The target was Peptidase M15A.

Target sequence: MSVYLSPNFTLQELIVSQTAARQGLRNLPGPGERVNLERLAKTVLQPLRDHVGRPVVITSGYRSLAVNRAVGGSSGSAHMSGLAADLHIPGMSVRQVMHTIKGLQLPFDQMIDEFGSWVHVGLSTGRNRHQILNARFVNGRAHYTELKL

Starting minibinder sequence: MSVYEKMEEAMRKVREKYDVDKDAEAALDELEASFLRVLEESGIPEPVFRMLAEYGLNGFENTVEIYLRR

Predicted complex (target, then binder):
């Protein structure tokens, strides 16, 4: 039975990890991360979903330390706190999604165009920076620059 | 075709080939093999292509959940 954090978002989809499933890693949020995922779903994901009227597909949500290391995530990743999700919306470009999030004035600490492929949106436990970034490959390494929408 | 377009094509083919309600593990295994092959052949560094493959597989699973089980 699915655990709904908001009308269209479940805990299950926000903790999805095929890396965890295939490598036998645990990917279970604790109570604090669970509260953060609920905040993310209610304040960002659900309002976005309500506005666009299309599925918002989560490609990564909560990551345990083990999962984060296995996928090459940063040591300070907001995913490990349940404060970030990576997503795309079928029928919309990454840039269209980012413009929509900004135009709706949804809260975010960081929003990133990840390689033209999906949107990373994260919250802070304190004040949000409203940082907007673009990630590109330069000589095989991720390079982050400020993006003006 | 770009790497992203090749991964999207693999997902579409798997959705057409499998009854994902009954064959989800086989569908995900085929997707994983396809994603890793596409990403390795592209020259993307290993930590990056593992993250891209994870996102594609997670996205496929969640798409199935959205349309078939929610």
């Amino acid at each position: 039975m699915s655990v709904y954090l908001s009308p269209n978002f479940t805990l299950q989809e926000l903790i999805v990890s095929q890396t965890a499933a295939r490598q036998g890693l645990r990917n279970l949020p604790g109570p604090g991360e669970r509260v953060n995922l609920e905040r993310l779903a209610k304040t960002v994901l659900q309002p976005l979903r309500d506005h666009v009227g299309r599925p918002v597909v989560i490609t990564s949500g909560y990551r345990s330390l083990a999962v984060n290391r296995a996928v090459g995530g940063s040591s300070g990743s907001a995913h490990m706190s349940g404060l970030a999700a990576d997503l795309h919306i079928p029928g919309m470009s990454v840039r269209q999604v980012m413009h929509t999030i900004k135009g709706l004035q949804l809260p975010f600490d960081q929003m990133i165009d990840e390689f033209g492929s999906w949107v990373h949106v994260g919250l802070s436990t304190g004040r949000n920076r409203h940082q907007i970034l673009n990630a590109r490959f330069v000589n095989g390494r991720a390079h982050y620059t400020e993006l003006k929408l | 075709m770009s790497v992203y377009e090749k991964m999207e094509e693999a997902m579409r083919k798997v959705r057409e080939k499998y009854d994902v309600d009954k064959d989800a593990e086989a569908a995900l295994d085929e997707l994983e093999a396809s994603f890793l092959r596409v990403l390795e052949e592209s020259g993307i560094p290993e930590p990056v292509f593992r993250m891209l493959a994870e996102y594609g597989l997670n996205g496929f699973e969640n798409t199935v959940e959205i349309y078939l089980r929610r």

All structures and binding outcomes here were computed, and none was measured.

The first trial changed binder Glu54 to Leu, in helix 3. The glutamate had hydrogen-bonded to target Ser17 and Thr19 and rested against Val71. With leucine there, the variant was expected to fall short of the starting design, which remained the template, the best design so far. The variant could not be placed reliably on the target, probably because a hydrocarbon side chain cannot satisfy the two hydroxyls and the backbone that the glutamate had engaged.

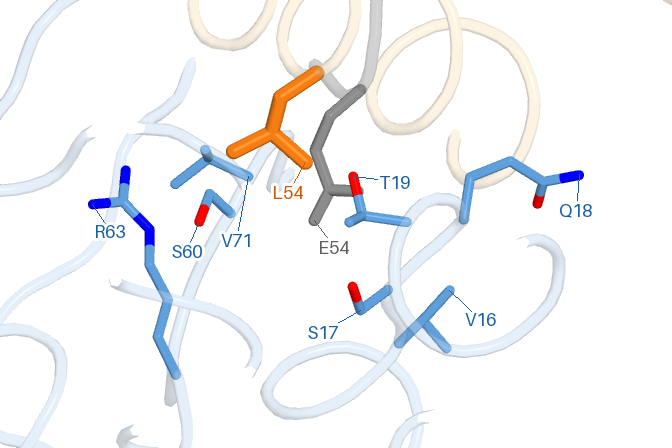
Binder Glu54 to Leu, with the old side chain gray, the new one orange, and target residues including Ser17, Thr19 and Val71 blue. Here and below, any dashes link polar atoms that lie close in one sampled model; the text goes by what most predictions agree on, which may be fewer bonds.

Trial 2 changed Lys6 to Gln in binder helix 1, where the lysine had made no consistent contact with the target. The prediction was a far better binder, and it became the template. Gln6 found no regular partner either. Elsewhere, binder Arg50 and Glu54 gained hydrogen bonds to the backbone of target Ala70 and Gln18, respectively, while binder Met51 left target Val71. Removing a positive charge may have helped indirectly, but the contacts at position 6 did not explain the gain.

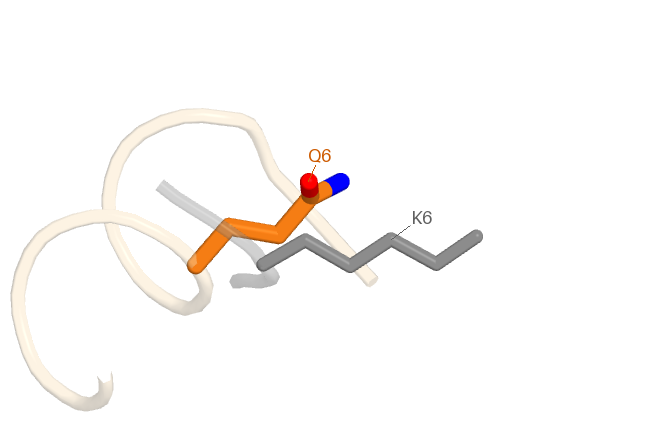
Binder Lys6 to Gln, with the old binder laid onto the new pose and no target residue near enough to draw.

Trial 3 changed binder Ile66 to Gln, late in helix 3, where the isoleucine had leaned on target Pro55. The model suggested much looser binding than the template's, and no dependable pose emerged. In this template, glutamine apparently found nothing to make up for the lost nonpolar contact.

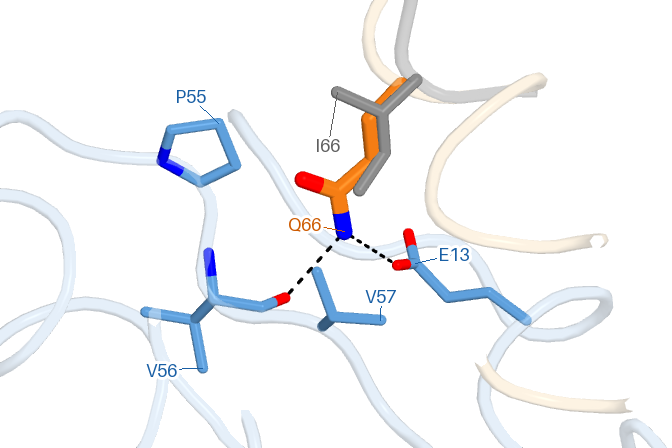
Binder Ile66 to Gln beside target Glu13, Pro55, Val56 and Val57.

A turn farther along, trial 4 changed binder Arg69 to Met, removing a salt bridge to target Glu13. This was predicted to hurt binding badly, and the binder's placement became uncertain. Methionine retains much of arginine's length without its charge, so the ion pair was probably what mattered.

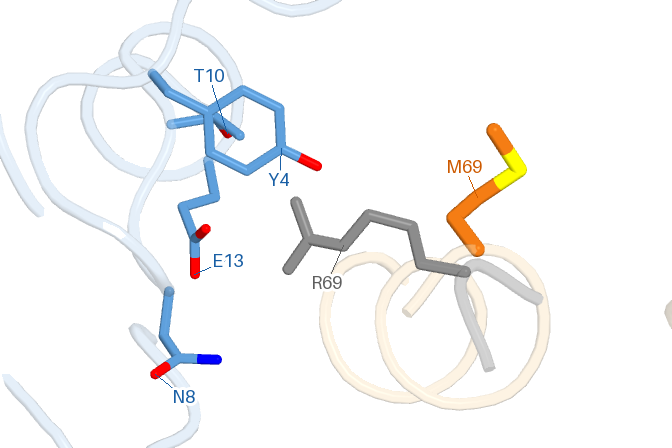
Binder Arg69 to Met near target Tyr4, Asn8, Thr10 and Glu13.

Trial 5 changed binder Val48 to Met, early in helix 3, where valine had sat against target Phe137. Given this mutation, the variant was expected to bind less well than the template. Methionine still touched the same ring, so the contacts offered no clear cause; a compact, less flexible side chain may simply have fitted better.

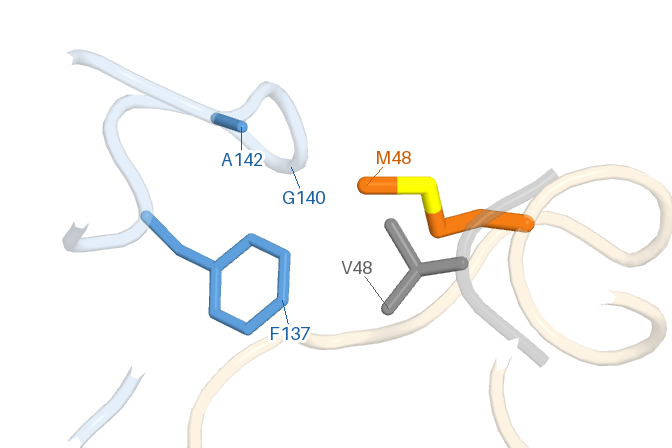
Binder Val48 to Met with target Phe137, Gly140 and Ala142.

In helix 2, trial 6 shortened binder Glu32 to Asp at a salt bridge with target Arg22. The computed result was a far worse binder, with no well-defined pose. Since the charge was preserved, the likely problem was shorter reach, or aspartate's poorer fit in a helix.

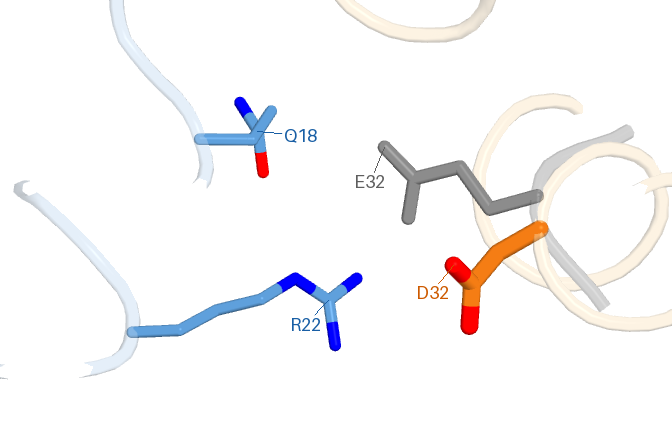
Binder Glu32 to Asp near target Gln18 and Arg22, with the variant laid onto the template's pose.

Trial 7 changed binder Pro45 to Arg in the loop between helices 2 and 3, where proline had only grazed target Gly140. The modeled complex suggested tighter binding, and Arg45 joined Gln6 in the template. The arginine lay near target Arg141, a pairing of like charges that could hardly explain the gain. The pose shifted, however: binder Ala27 and Glu30 met target Pro90, Glu30 hydrogen-bonded to the backbone of target Gly91, and binder Tyr4 left target Ser117. The benefit plausibly came from this new seating of helix 2.

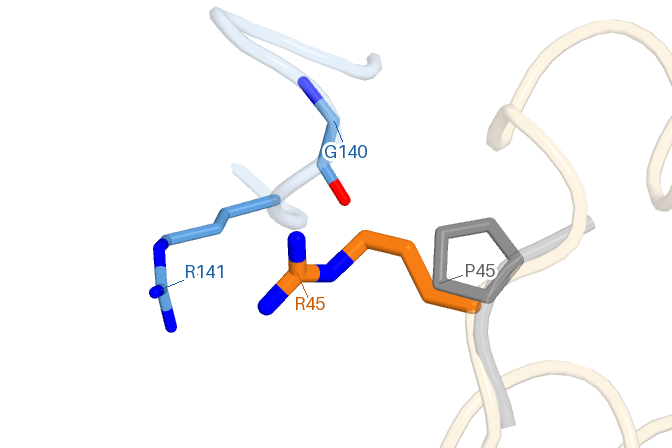
Binder Pro45 to Arg beside target Gly140 and Arg141.

Trial 8 changed binder Arg37 to Gln in helix 2. The arginine had hydrogen-bonded to target Ser117 and the backbone of Phe115. In the calculation, the mutation hurt binding severely and left no trustworthy pose. Glutamine can also donate hydrogen bonds, but it was probably too short to bridge the same partners.

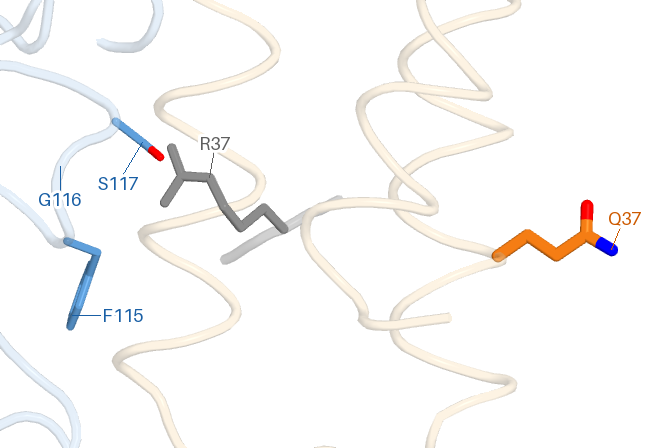
Binder Arg37 to Gln near target Phe115, Gly116 and Ser117, with the variant laid onto the template's pose.

Trial 9 changed binder Leu31 to Val, at a helix 2 position in light contact with target Thr59 and His88. The variant was expected to fall far short of the template. Valine brushed only His88, to which binder Glu30 gained a hydrogen bond. Such small changes did not account for the loss, though a shorter, beta-branched residue may have disturbed the binder's own packing.

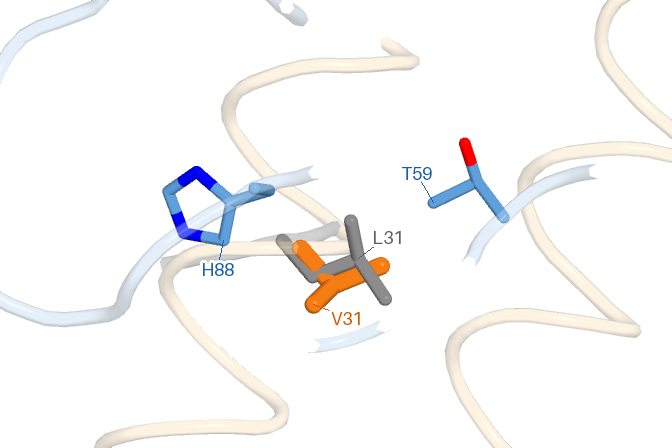
Binder Leu31 to Val facing target Thr59 and His88.

Trial 10 changed binder Ser42 to Phe, late in helix 2, where serine had lain against target Phe137. The prediction was a worse binder. The new ring also met Phe137, and binder Glu30 gained a hydrogen bond to target His88. Together with the result at binder position 48, this suggested little use for extra bulk around Phe137.

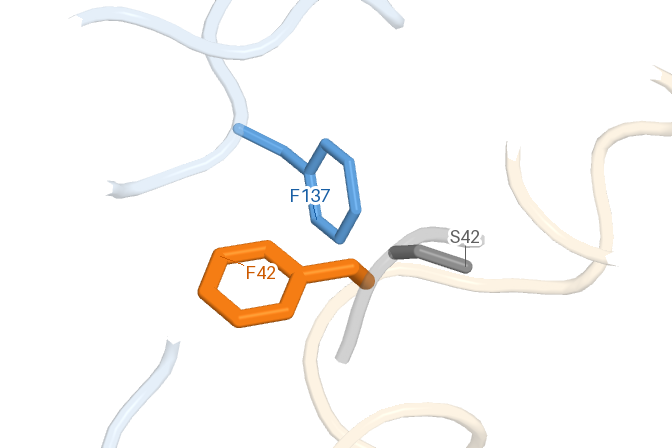
Binder Ser42 to Phe next to target Phe137.

Trial 11 changed binder Glu30 to Asp in helix 2. The glutamate had touched target His88 and Pro90 and hydrogen-bonded to the backbone of Gly91. The model indicated looser binding than the template's. Aspartate hydrogen-bonded to His88 instead and lost the other partners, presumably because it could not reach as far.

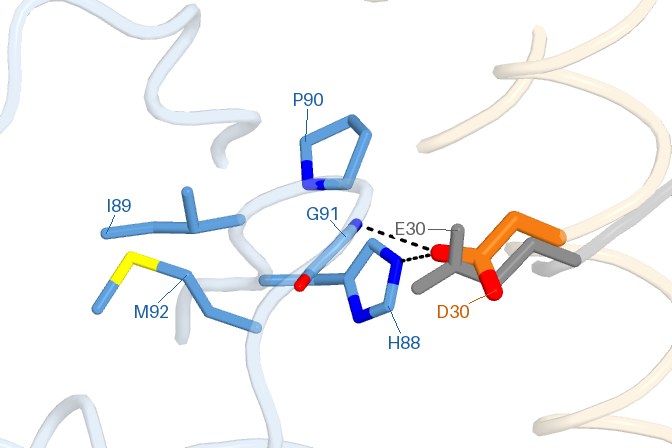
Binder Glu30 to Asp along the target segment from His88 to Met92.

Trial 12 changed binder Gly59 to Leu in helix 3, where glycine had skimmed target Val57, Ile58 and Thr59. The added side chain was predicted to hurt binding. Leucine did pack against target Val57, Thr59 and His88, but the binder shifted. It regained some starting contacts, including the salt bridge from its Asp29 to target Arg22, and lost those with target Pro90 and Gly91. The bulk probably wedged helix 2 away from that loop.

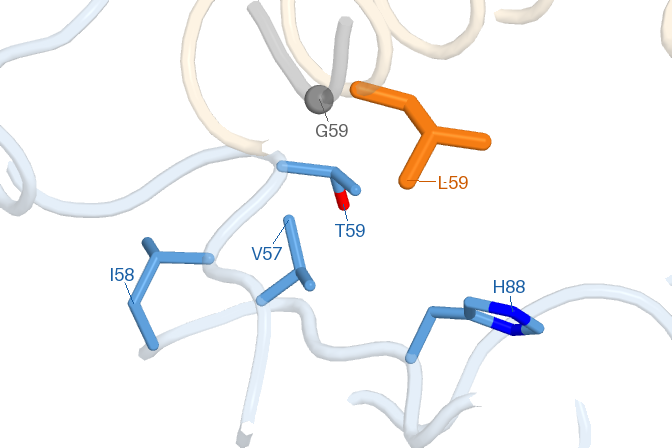
Binder Gly59 to Leu with target Val57, Ile58, Thr59 and His88.

Trial 13 changed binder Tyr55 to Pro within helix 3. The tyrosine had nestled among target Thr59, Ser60, Arg63, Asp86 and Trp118, hydrogen-bonding to Arg63 and Asp86. With proline, binding was expected to drop far below the template's, and no convincing complex formed. Proline removed both ring and hydroxyl and probably distorted the helix too, effects that this trial could not separate.

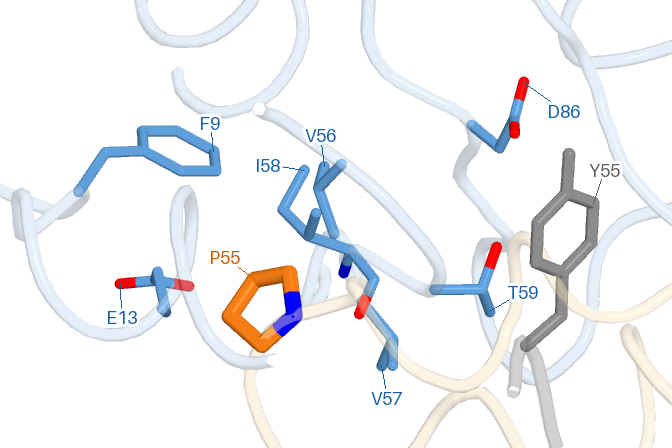
Binder Tyr55 to Pro, laid onto the template's pose, with target residues including Ile58, Thr59 and Asp86.

Trial 14 changed binder Phe35 to Ile in helix 2, where the ring had rested on target Trp118. This gave a far worse binder in the prediction. Isoleucine made no lasting target contact, and the pose moved, pairing binder Asp29 and Glu32 with target Arg22 while giving up target Pro90 and Gly91. The aromatic contact had likely helped hold helix 2 in place.

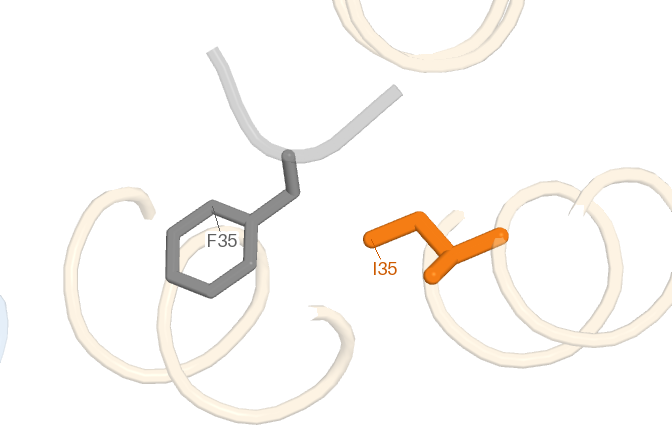
Binder Phe35 to Ile, with the old binder laid onto the new pose and no target residue near enough to draw.

Trial 15 changed binder Arg45 to Lys, at the loop position close to target Arg141. The modeled complex pointed to much looser binding. Lys45 touched target Gly140 and Arg141 and formed a backbone hydrogen bond with Gly140, and the binder gained contacts with target Gln18, Arg22 and Ser117. Its hold on target Pro90 and Gly91 was lost, however, which may have outweighed those gains. Evidently neither positive charge nor the removal of proline was enough to explain arginine's benefit.

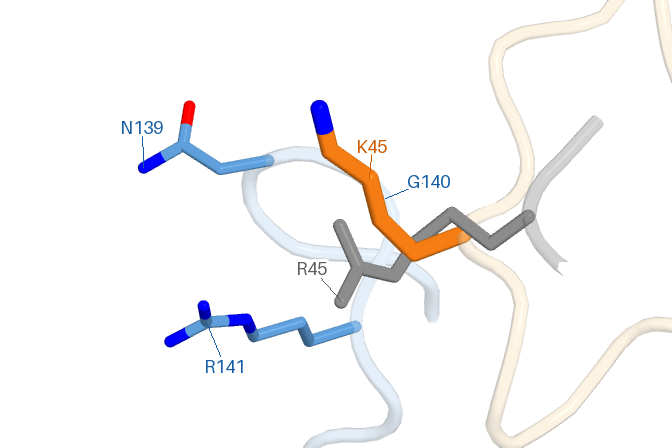
Binder Arg45 to Lys beside target Asn139, Gly140 and Arg141.

Trial 16 changed binder Arg50 to Phe in helix 3, where arginine had hydrogen-bonded to the backbone of target Ala70. Computed binding suffered greatly, and the pose was left unresolved. A phenyl ring has no donor to offer a backbone carbonyl, so this polar anchor was probably lost.

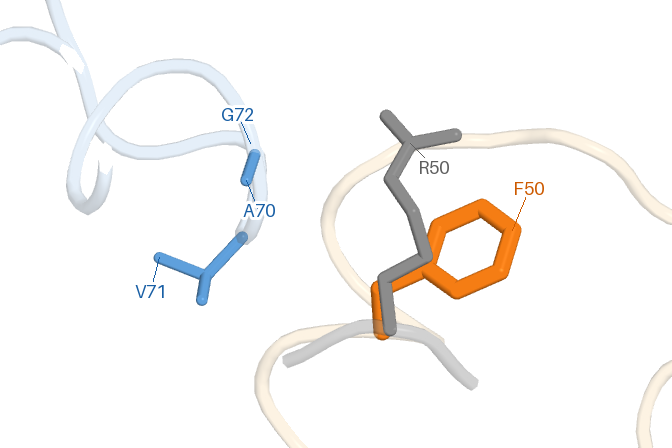
Binder Arg50 to Phe near target Ala70, Val71 and Gly72.

Trial 17 again changed binder Ile66 to Gln in helix 3, where isoleucine now touched target Pro55 and Val57. The variant was expected to surpass the template, and it took its place. Gln66 hydrogen-bonded to target Glu13 and the backbone of Asn8 and lay against Val56. Binder Gln6, Arg50 and Thr63 also gained contacts with target Arg22, Val71 and Val57, respectively. Only Pro45 to Arg distinguished this variant from that of trial 3, so the pose it brought had probably put polar partners within the glutamine's reach.

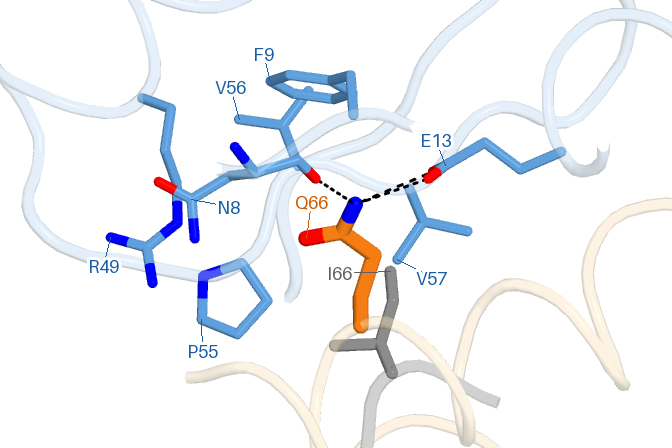
Binder Ile66 to Gln among target residues including Asn8, Glu13, Pro55 and Val56.

Trial 18 changed Met1 to Gly at the binder's N terminus, where methionine had made glancing contact with target Arg22. The prediction was essentially no change in binding, and the template was kept. Glycine had no persistent partner, suggesting that the original contact contributed little.

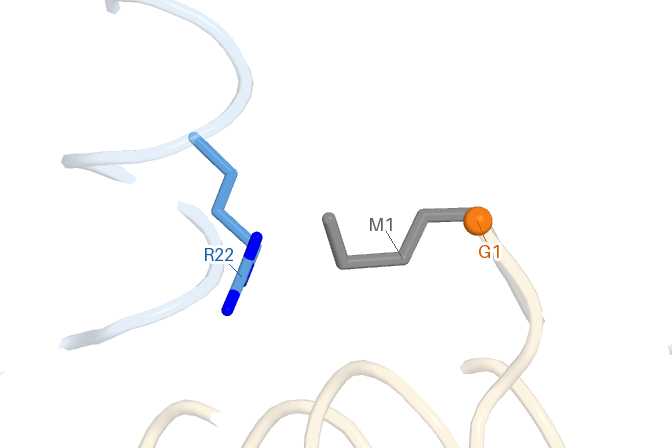
Binder Met1 to Gly near target Arg22.

Trial 19 changed binder Leu57 to Val in helix 3, where leucine had lain against target Gln18. The model suggested about the same binding, so the template stood. Valine preserved that contact, and the site seemed to accept either aliphatic side chain.

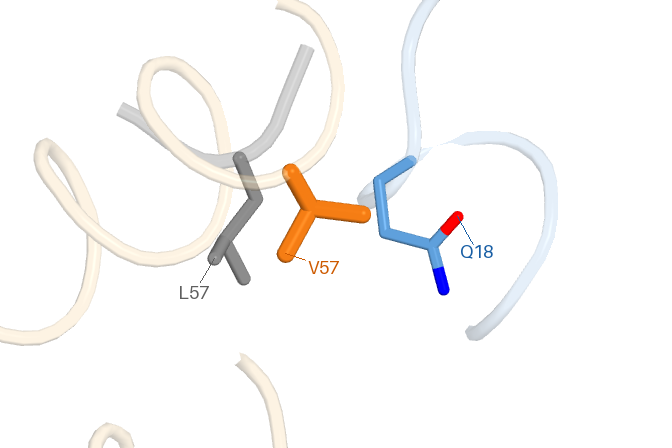
Binder Leu57 to Val against target Gln18.

The best design came from trial 17 and carried Lys6 to Gln, Pro45 to Arg and Ile66 to Gln. It was predicted to bind far better than the starting design, with a confidently modeled interface.

Final sequence: MSVYEQMEEAMRKVREKYDVDKDAEAALDELEASFLRVLEESGIREPVFRMLAEYGLNGFENTVEQYLRR

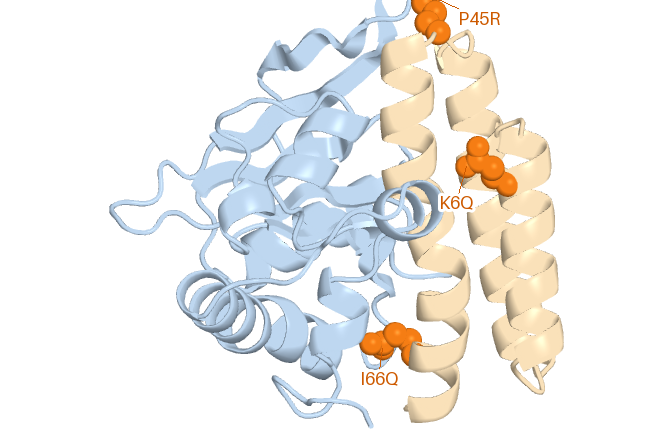
The final complex, with the target pale blue, the binder pale orange and the mutated side chains as orange spheres.

The predictions favored a binder whose helix 3 supplied well-placed polar groups: Arg50 for the backbone of target Ala70, Glu54 for target Ser17 and Thr19, Tyr55 for target Arg63, and Arg69 for target Glu13. Binder Asn58 and Asn62 also hydrogen-bonded to the target backbone, though neither was varied. On helix 2, the preference was for glutamate over aspartate at 30 and 32, leucine at 31, an aromatic ring at 35 and arginine at 37, in a pose reaching target Pro90 and Gly91. Glutamine was favored at binder position 6 and arginine at 45, while glutamine at 66 helped only with Arg45 present. The models tolerated smaller residues at binder positions 1 and 57, but argued against nonpolar replacements for the polar anchors, shorter side chains at those helix 2 positions, and added bulk at Ser42, Val48 or Gly59.